Side-chain changes in a minibinder for a bacteriocin immunity protein

A lone tyrosine sits among methionines, leucines and asparagines on the largely helical binding surface of the target, a bacteriocin immunity protein from Schleiferilactobacillus harbinensis. The binder was an 88-residue helical design that met this surface mainly through its first two helices. All structures and binding effects described here were computed, and none was measured.

Target sequence: MERKELIDLLKQMQFNQPNEKSMIDESIAALTAGNNVHQVLMNLGLQLNKLAVSRKISPEGLKLYMRLIKANQPTRSEAFGLSTLSWFPK

Starting binder sequence: DDEVEWIVMILRPIGQERRQIVDSPLDPESAIEKLERLLEPVEELRDQAERRGIKDPRLYRRIDIIRRLIRRAIRLLRERAEKEKKKQ

In silico complex, binder last:
């Protein structure tokens, strides 16, 4: 959950695809440099989403993507609003 | 079936990413940029469904709902940014 735990997690995952490895290495470097954790995860999620949609994502990459989304989920209040209020124009 | 299931599986986290961006402490221009990046995969998923000949109107409705939510968020952020400029 915290910065160090995320760095350790990303380092333990094995990514053989060059594009995924590059994304992960960049994310590790940003976390190590002290960049905002939420923003780093948001950018990584956007990158992994593009790979998932294009069907170029590895099984490991997809697993990471789904874990990142779970870790960054809004609270119950926010999720409730997403399902009822935020889905309608007004 | 497998294609529909995969599209639905990817639409859910796209919706969560929209919420994360909207709820983040980003300046409006940065948030808009990220939301515009998020529209690209939504359009690609729609194109994939059409290329595969999927006819289930509920799938296209789900895609359209997510697209409208993202566009609405962009509109509201643009309106906020314009009001802030008038104050300055």
């Amino acid at each position: 959950m915290e910065r160090k735990e995320l760095i350790d997690l990303l380092k333990q995952m094995q990514f053989n695809q060059p594009n995924e490895k590059s994304m992960i290495d960049e994310s590790i470097a940003a976390l190590t440099a002290g960049n905002n954790v939420h923003q780093v995860l948001m950018n990584l999620g956007l990158q992994l989403n593009k790979l998932a949609v294009s069907r170029k994502i590895s099984p490991e990459g997809l697993k990471l993507y789904m874990r990142l989304i779970k870790a960054n989920q809004p609270t119950r209040s926010e999720a409730f609003g997403l399902s009822t209020l935020s889905w309608f124009p007004k | 079936d497998d294609e529909v299931e995969w599209i639905v599986m990817i639409l859910r986290p796209i919706g969560q990413e929209r919420r994360q961006i909207v709820d983040s402490p980003l300046d409006p221009e940065s948030a808009i940029e990220k939301l515009e990046r998020l529209l690209e995969p939504v359009e690609e998923l729609r194109d994939q469904a059409e290329r595969r000949g999927i006819k289930d109107p509920r799938l296209y409705r789900r895609i359209d709902i997510i697209r409208r939510l993202i566009r609405r968020a962009i509109r509201l952020l643009r309106e906020r940014a314009e009001k802030e400029k008038k104050k300055q």

Each variant carried a single change to the binder and was compared with the parent sequence, meaning the best design up to that point.

The first variant was Gln16→Met, in the binder's first helix, where the glutamine rested against target Ile69. Predicted affinity was essentially unchanged, and the parent sequence was kept. Methionine stayed on Ile69 and also reached target Gln73. Both side chains are long and flexible, so they probably covered the isoleucine about equally well.

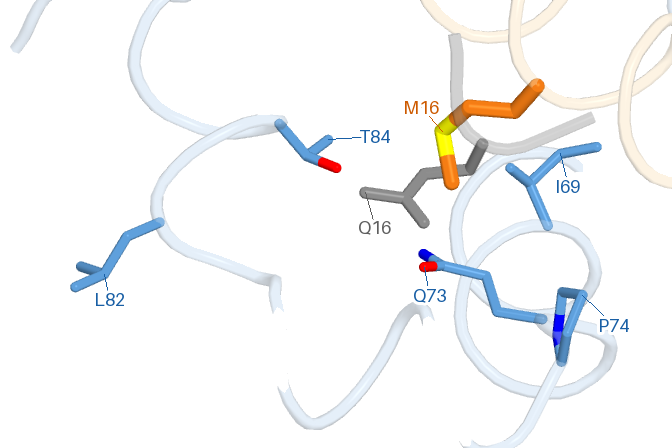
Gln16→Met near target Ile69 and Gln73, with the old side chain gray, the new one orange and target residues blue. The close-ups each come from a single predicted structure, whose polar contacts are dashed; a bond that most other predictions lack is treated as absent in the text.

Glu3→Phe replaced a residue at the start of the same helix that formed a salt bridge with target Arg55. Predicted binding was much weaker, and the change was dropped. The variant could not be placed on the target with confidence, so its contacts were unknown. An uncharged ring cannot form a salt bridge, which suggested that the charge pair helped secure this end of the helix.

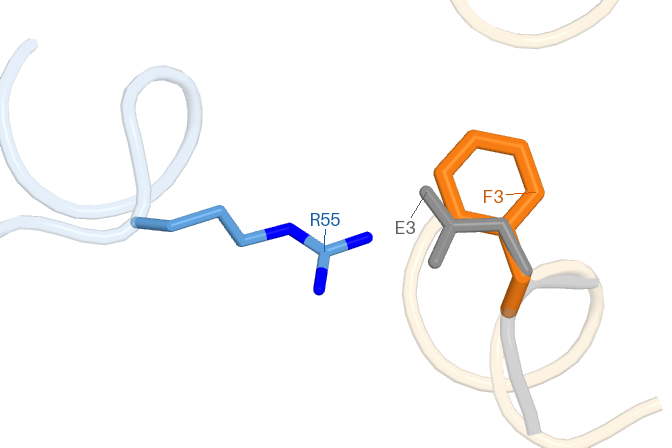
Glu3→Phe beside target Arg55, with the variant laid onto the earlier pose.

One turn along, binder Trp6 lay against target Ala52 and Arg55. With Trp6→His, predicted affinity fell, and tryptophan was retained. No reliable binding arrangement emerged for this variant either. The smaller, more polar histidine ring presumably could not cover the alanine and the arginine's carbon chain as the broad indole had.

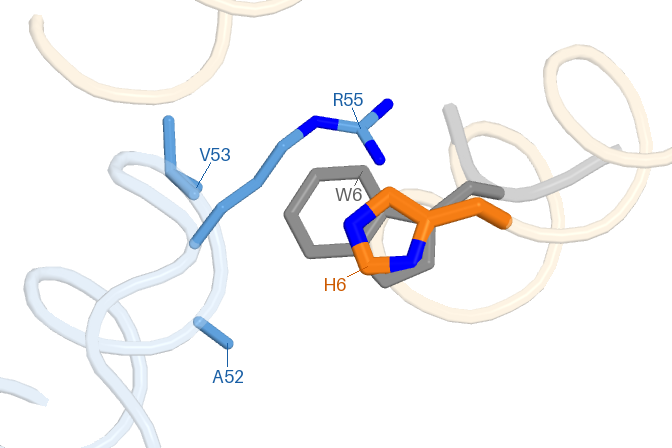
Trp6→His with target Ala52, Val53 and Arg55.

Glu17→Gln removed a charge from the middle of the first helix, where the glutamate hydrogen-bonded to target Tyr65 and pressed against both that residue and Ile69. Predicted affinity rose, and the variant became the parent sequence. Glutamine preserved these contacts and added a hydrogen bond to the backbone of target Gly45, although binder Ile21 lost touch with target Met42. An amide can donate hydrogen bonds as well as accept them, and it is less costly to bury than a carboxylate. Either property could have contributed.

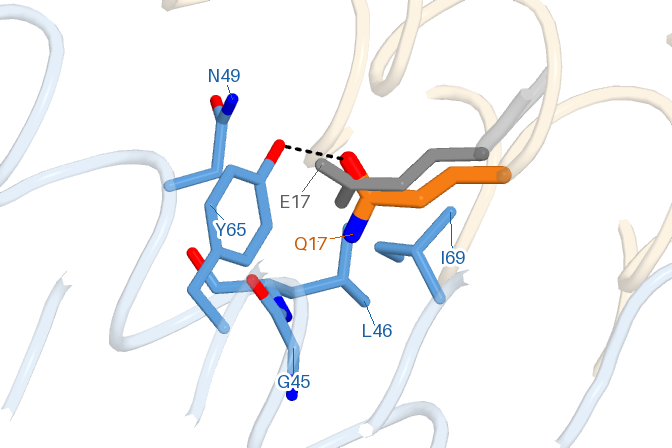
Glu17→Gln among target Gly45, Leu46, Asn49, Tyr65 and Ile69.

The next change, Ile14→Asn, involved a first-helix residue that packed against target Asn49. The variant had a much lower predicted affinity and was set aside. Its position on the target was too uncertain for contacts to be assigned. Asparagine is polar and a poor helix former, so it may have disturbed the binder's own packing as well as the interface.

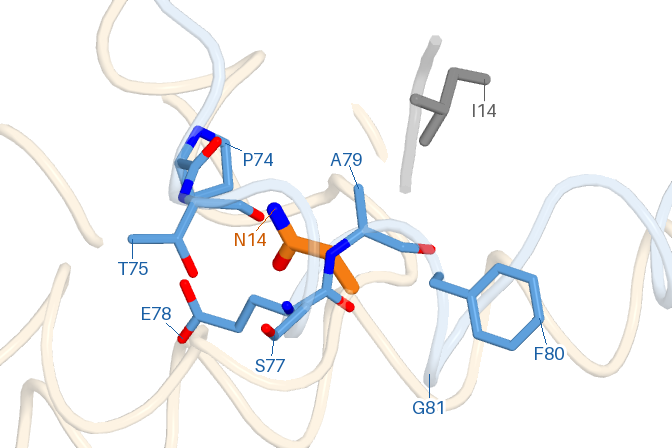
Ile14→Asn laid onto the earlier pose, with target residues including Pro74, Glu78 and Phe80.

Binder Met9, also in the first helix, only grazed target Leu62 and Met66 in the parent sequence. Met9→Ile made no appreciable difference to predicted binding and was not adopted. Isoleucine just brushed Met66, while a shift of the binder brought its Trp6 onto target Ile57 and its Ile10 onto target Ala52. Either hydrophobic residue appeared adequate for so light a contact.

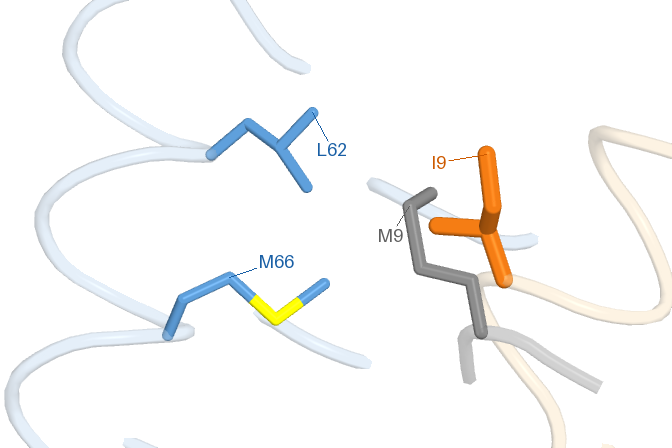
Met9→Ile near target Leu62 and Met66.

Arg19→Gln shortened and neutralized a first-helix side chain that leaned on Leu82, in the target's C-terminal tail. Predicted affinity held steady, and the parent sequence stood. The binder moved, and glutamine found no lasting partner on the target. The contact with the tail therefore seemed to contribute little.

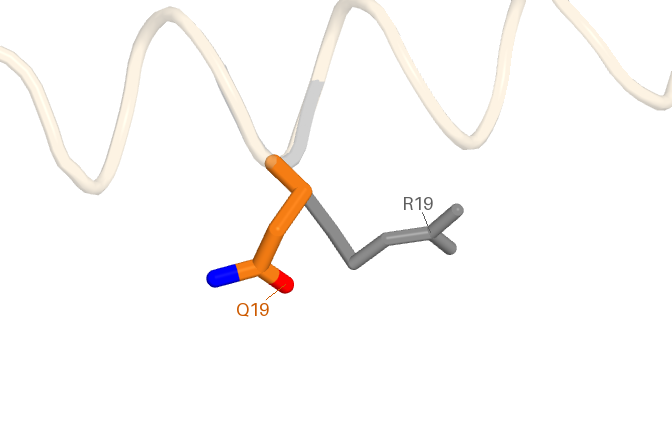
Arg19→Gln, with the earlier binder laid onto the new pose and no target residue close enough to draw.

Arg12→Glu reversed the charge at a first-helix position that had no persistent contact with the target. Predicted binding was about the same, so arginine remained. Glutamate was equally unengaged, though the binder shifted and its Trp6 met target Ile57. The sign of the charge apparently mattered little at a position outside the interface.

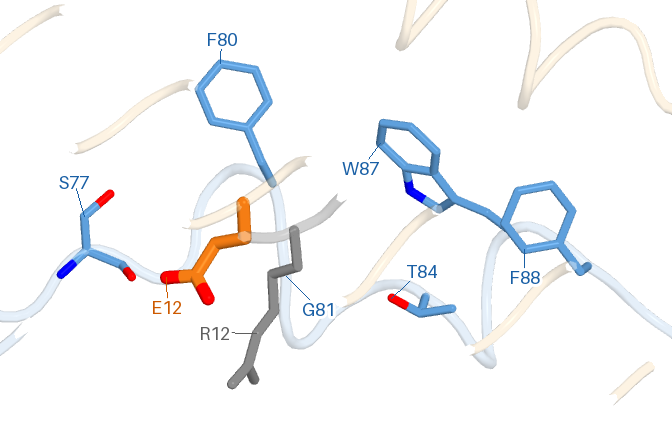
Arg12→Glu with target residues including Phe80, Trp87 and Phe88.

Arg19→Thr put a short, branched side chain in place of the arginine that touched target Leu82. This left predicted affinity roughly level, and the change was not kept. Threonine made no stable contact, and binder Gln20 lost its hydrogen bond to the backbone of target Asn72. Together with the glutamine variant, this suggested that position 19 was tolerant.

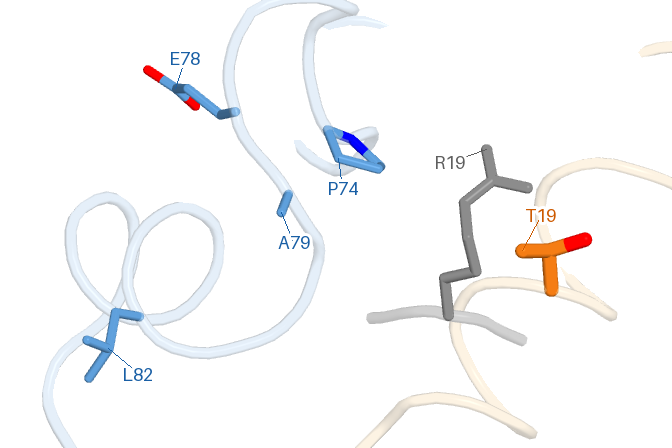
Arg19→Thr near target Pro74, Glu78, Ala79 and Leu82.

In the binder's second helix, Leu38 sat against target Leu46. When Leu38→Tyr was introduced, predicted affinity fell sharply, and leucine stayed. Tyrosine still touched Leu46 and hydrogen-bonded to its backbone, but the binder was displaced. Binder Ile10, Ile21 and Lys34 gained contacts with target Ala52, Met42 and Asn43, respectively. Meanwhile, binder Pro13 left target Met66, binder Gln16 left target Ile69, and binder Gln17 lost its bond to target Gly45. The ring was probably too bulky to fit without unseating the first helix.

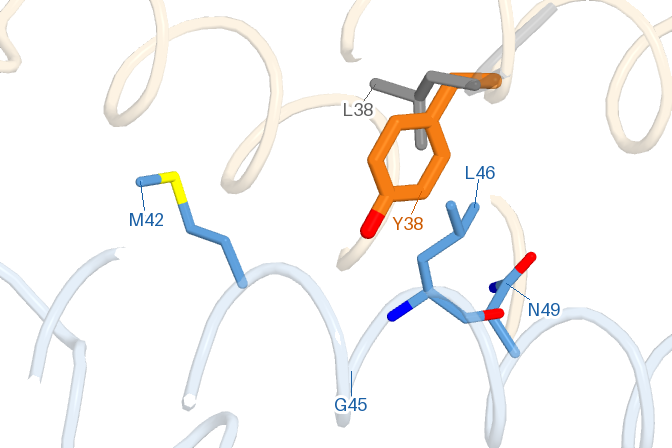
Leu38→Tyr with target Met42, Gly45, Leu46 and Asn49, the earlier binder being laid onto the new pose.

Glu44→Asp trimmed one methylene from a second-helix residue that rested on target Val53. Predicted affinity neither rose nor fell appreciably, and the parent sequence was retained. Aspartate kept the Val53 contact despite some movement of the binder, which implied that the exact length of this acidic side chain was unimportant.

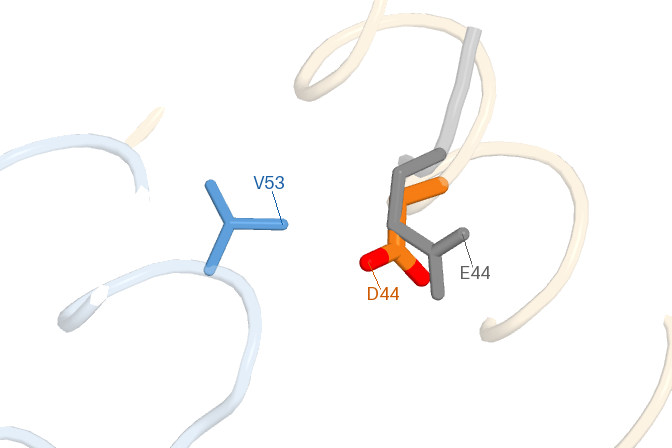
Glu44→Asp beside target Val53.

Leu38→Met exchanged the branched side chain on target Leu46 for an unbranched hydrophobic one. Predicted binding was weaker, and the variant was discarded. Methionine maintained the Leu46 contact, but the binder shifted, its Pro41 came off target Asn49, and the bond from its Gln17 to target Gly45 was lost. Both replacements at position 38 had broken that bond, suggesting that leucine's particular shape helped hold the helices in register with the target.

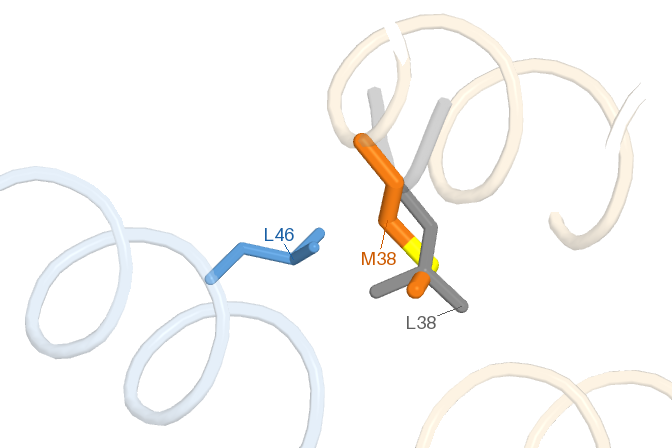
Leu38→Met beside target Leu46.

Lys34→Leu altered the preceding turn of the second helix, where the lysine lay across target Met42 and Leu46. Predicted affinity was higher, and this variant took over as the parent sequence. Leucine contacted the same residues, and the binder settled into a new position, with its Ile21 back on target Met42 and its Pro25 against target His38. A fully nonpolar side chain probably suited this hydrophobic patch better than one ending in a charge.

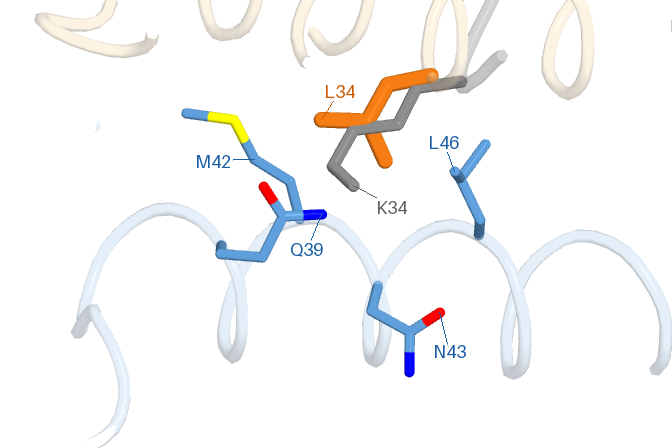
Lys34→Leu among target Gln39, Met42, Asn43 and Leu46.

Nearby, binder Arg37 hydrogen-bonded to target Asn43 and lay along Leu46. Arg37→Gln produced no clear movement in predicted affinity and was not carried forward. Glutamine kept the Leu46 contact without the hydrogen bond. That bond may have been worth little, as is common for polar contacts exposed to water.

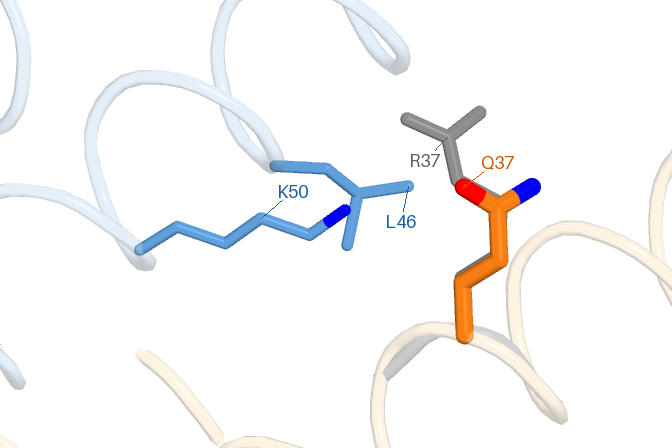
Arg37→Gln near target Leu46 and Lys50, with the earlier binder laid onto the new pose.

Gln17→Met substituted a nonpolar chain of similar length for the amide that hydrogen-bonded to target Gly45 and Tyr65 and touched Tyr65 and Ile69. Predicted binding was far weaker, and glutamine was kept. Methionine packed against target Gly45, Leu46, Tyr65 and Ile69 but formed neither hydrogen bond. The binder also moved, so that its Gln20 met target Met42 as its Ser24 left it. Of the residues tried at position 17, only methionine failed to hydrogen-bond to Tyr65, and it may have buried the target's polar groups without a partner.

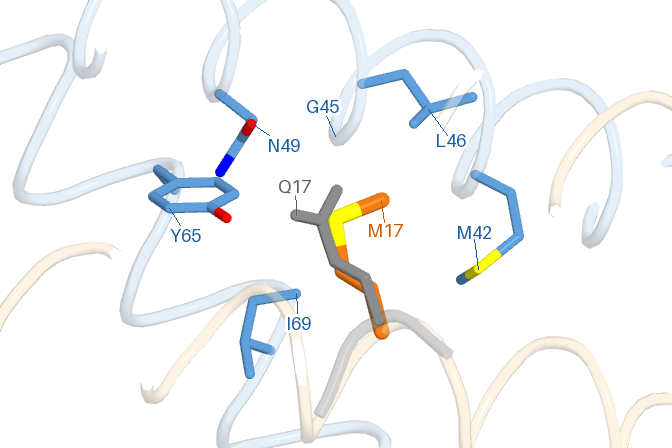
Gln17→Met among target Met42, Gly45, Leu46, Asn49, Tyr65 and Ile69.

In the loop between the binder's first two helices, Pro25→Asn replaced a ring that rested on target His38. Predicted affinity was lower, so the proline stayed. Asparagine did not hold any contact with the target. Proline likely provided both a small nonpolar surface for the histidine and stiffness for the loop.

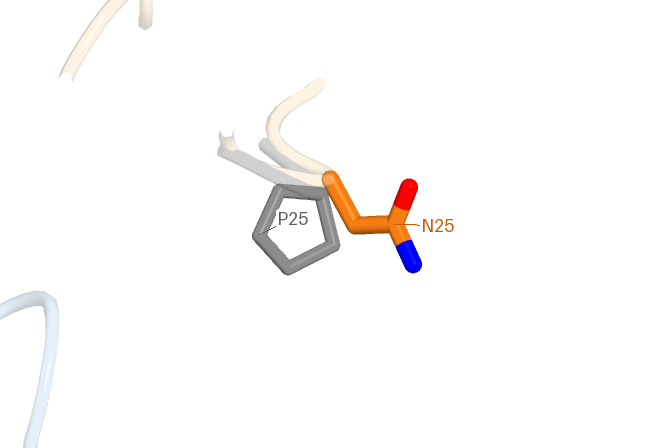
Pro25→Asn, with the earlier binder laid onto the new pose and no target residue within drawing range.

Pro13→Leu changed a proline within the first helix that faced target Tyr65, Met66 and Ile69. Predicted binding was stronger, and the variant became the new parent sequence. Leucine engaged the same residues. Binder Gln20 gained a contact with target Met42 while losing a hydrogen bond to the backbone of target Ile69, and binder Ile14 came away from target Asn49. Leucine probably filled the hydrophobic patch more completely, and it also supplied the backbone NH that proline lacks, which may have steadied the helix.

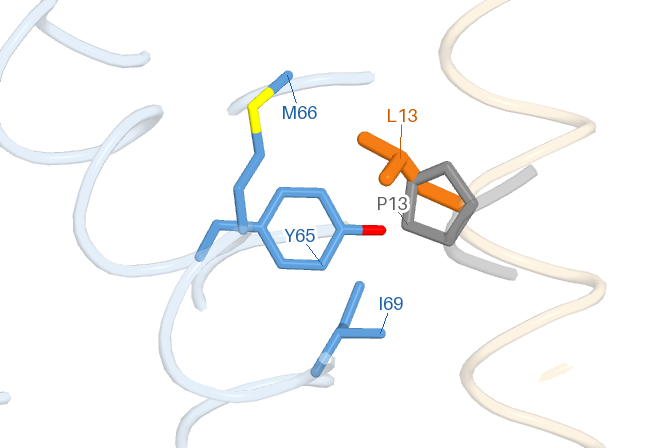
Pro13→Leu against target Tyr65, Met66 and Ile69.

Ile7→Phe enlarged a first-helix residue that made only glancing contact with target Arg55. Predicted affinity fell, and the change was rejected. Phenylalanine did no more than skim the arginine, and the salt bridge between binder Glu3 and target Arg55 disappeared. The ring may have disrupted that pairing without offering anything in its place, consistent with the result for Glu3→Phe.

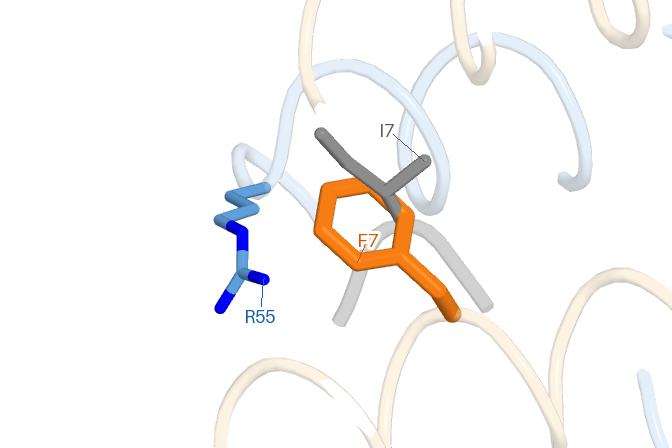
Ile7→Phe beside target Arg55.

The best design overall combined Glu17→Gln, Lys34→Leu and Pro13→Leu. Its predicted affinity was much higher than that of the starting design, and its interface was modelled with confidence.

Final binder sequence: DDEVEWIVMILRLIGQQRRQIVDSPLDPESAIELLERLLEPVEELRDQAERRGIKDPRLYRRIDIIRRLIRRAIRLLRERAEKEKKKQ

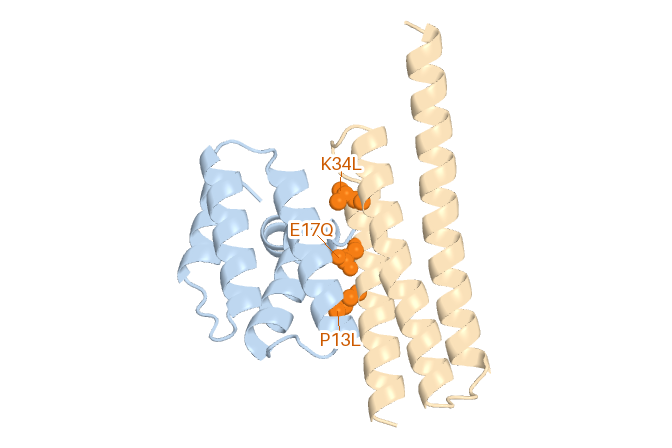
The final complex, with the target pale blue, the binder pale orange and the side chains that differ from the start shown as orange spheres.

The predictions favored a neutral, hydrogen-bonding side chain at the center of the interface, with aliphatic packing around it. Glutamine was the preferred residue at binder position 17, where it linked target Tyr65 and the Gly45 backbone. Leucine was preferred at binder position 13 against target Tyr65, Met66 and Ile69, at position 34 against target Met42 and Leu46, and at position 38 against target Leu46. Toward the edges, the models favored keeping binder Glu3 paired with target Arg55, the large ring of binder Trp6 over target Ala52 and Arg55, and binder Pro25 on target His38. Isoleucine was also favored at binder position 14, possibly for its support of the fold.

The predictions argued most strongly against phenylalanine at binder position 3, asparagine at 14, methionine at 17 and tyrosine at 38, and also against histidine at 6, phenylalanine at 7, asparagine at 25 and methionine at 38. Binder positions 9, 12, 16, 19, 37 and 44 tolerated the changes tried. Overall, predicted binding was strongest when hydrophobic patches were covered by side chains of the right shape and the polar contacts with target Tyr65, Gly45 and Arg55 stayed intact.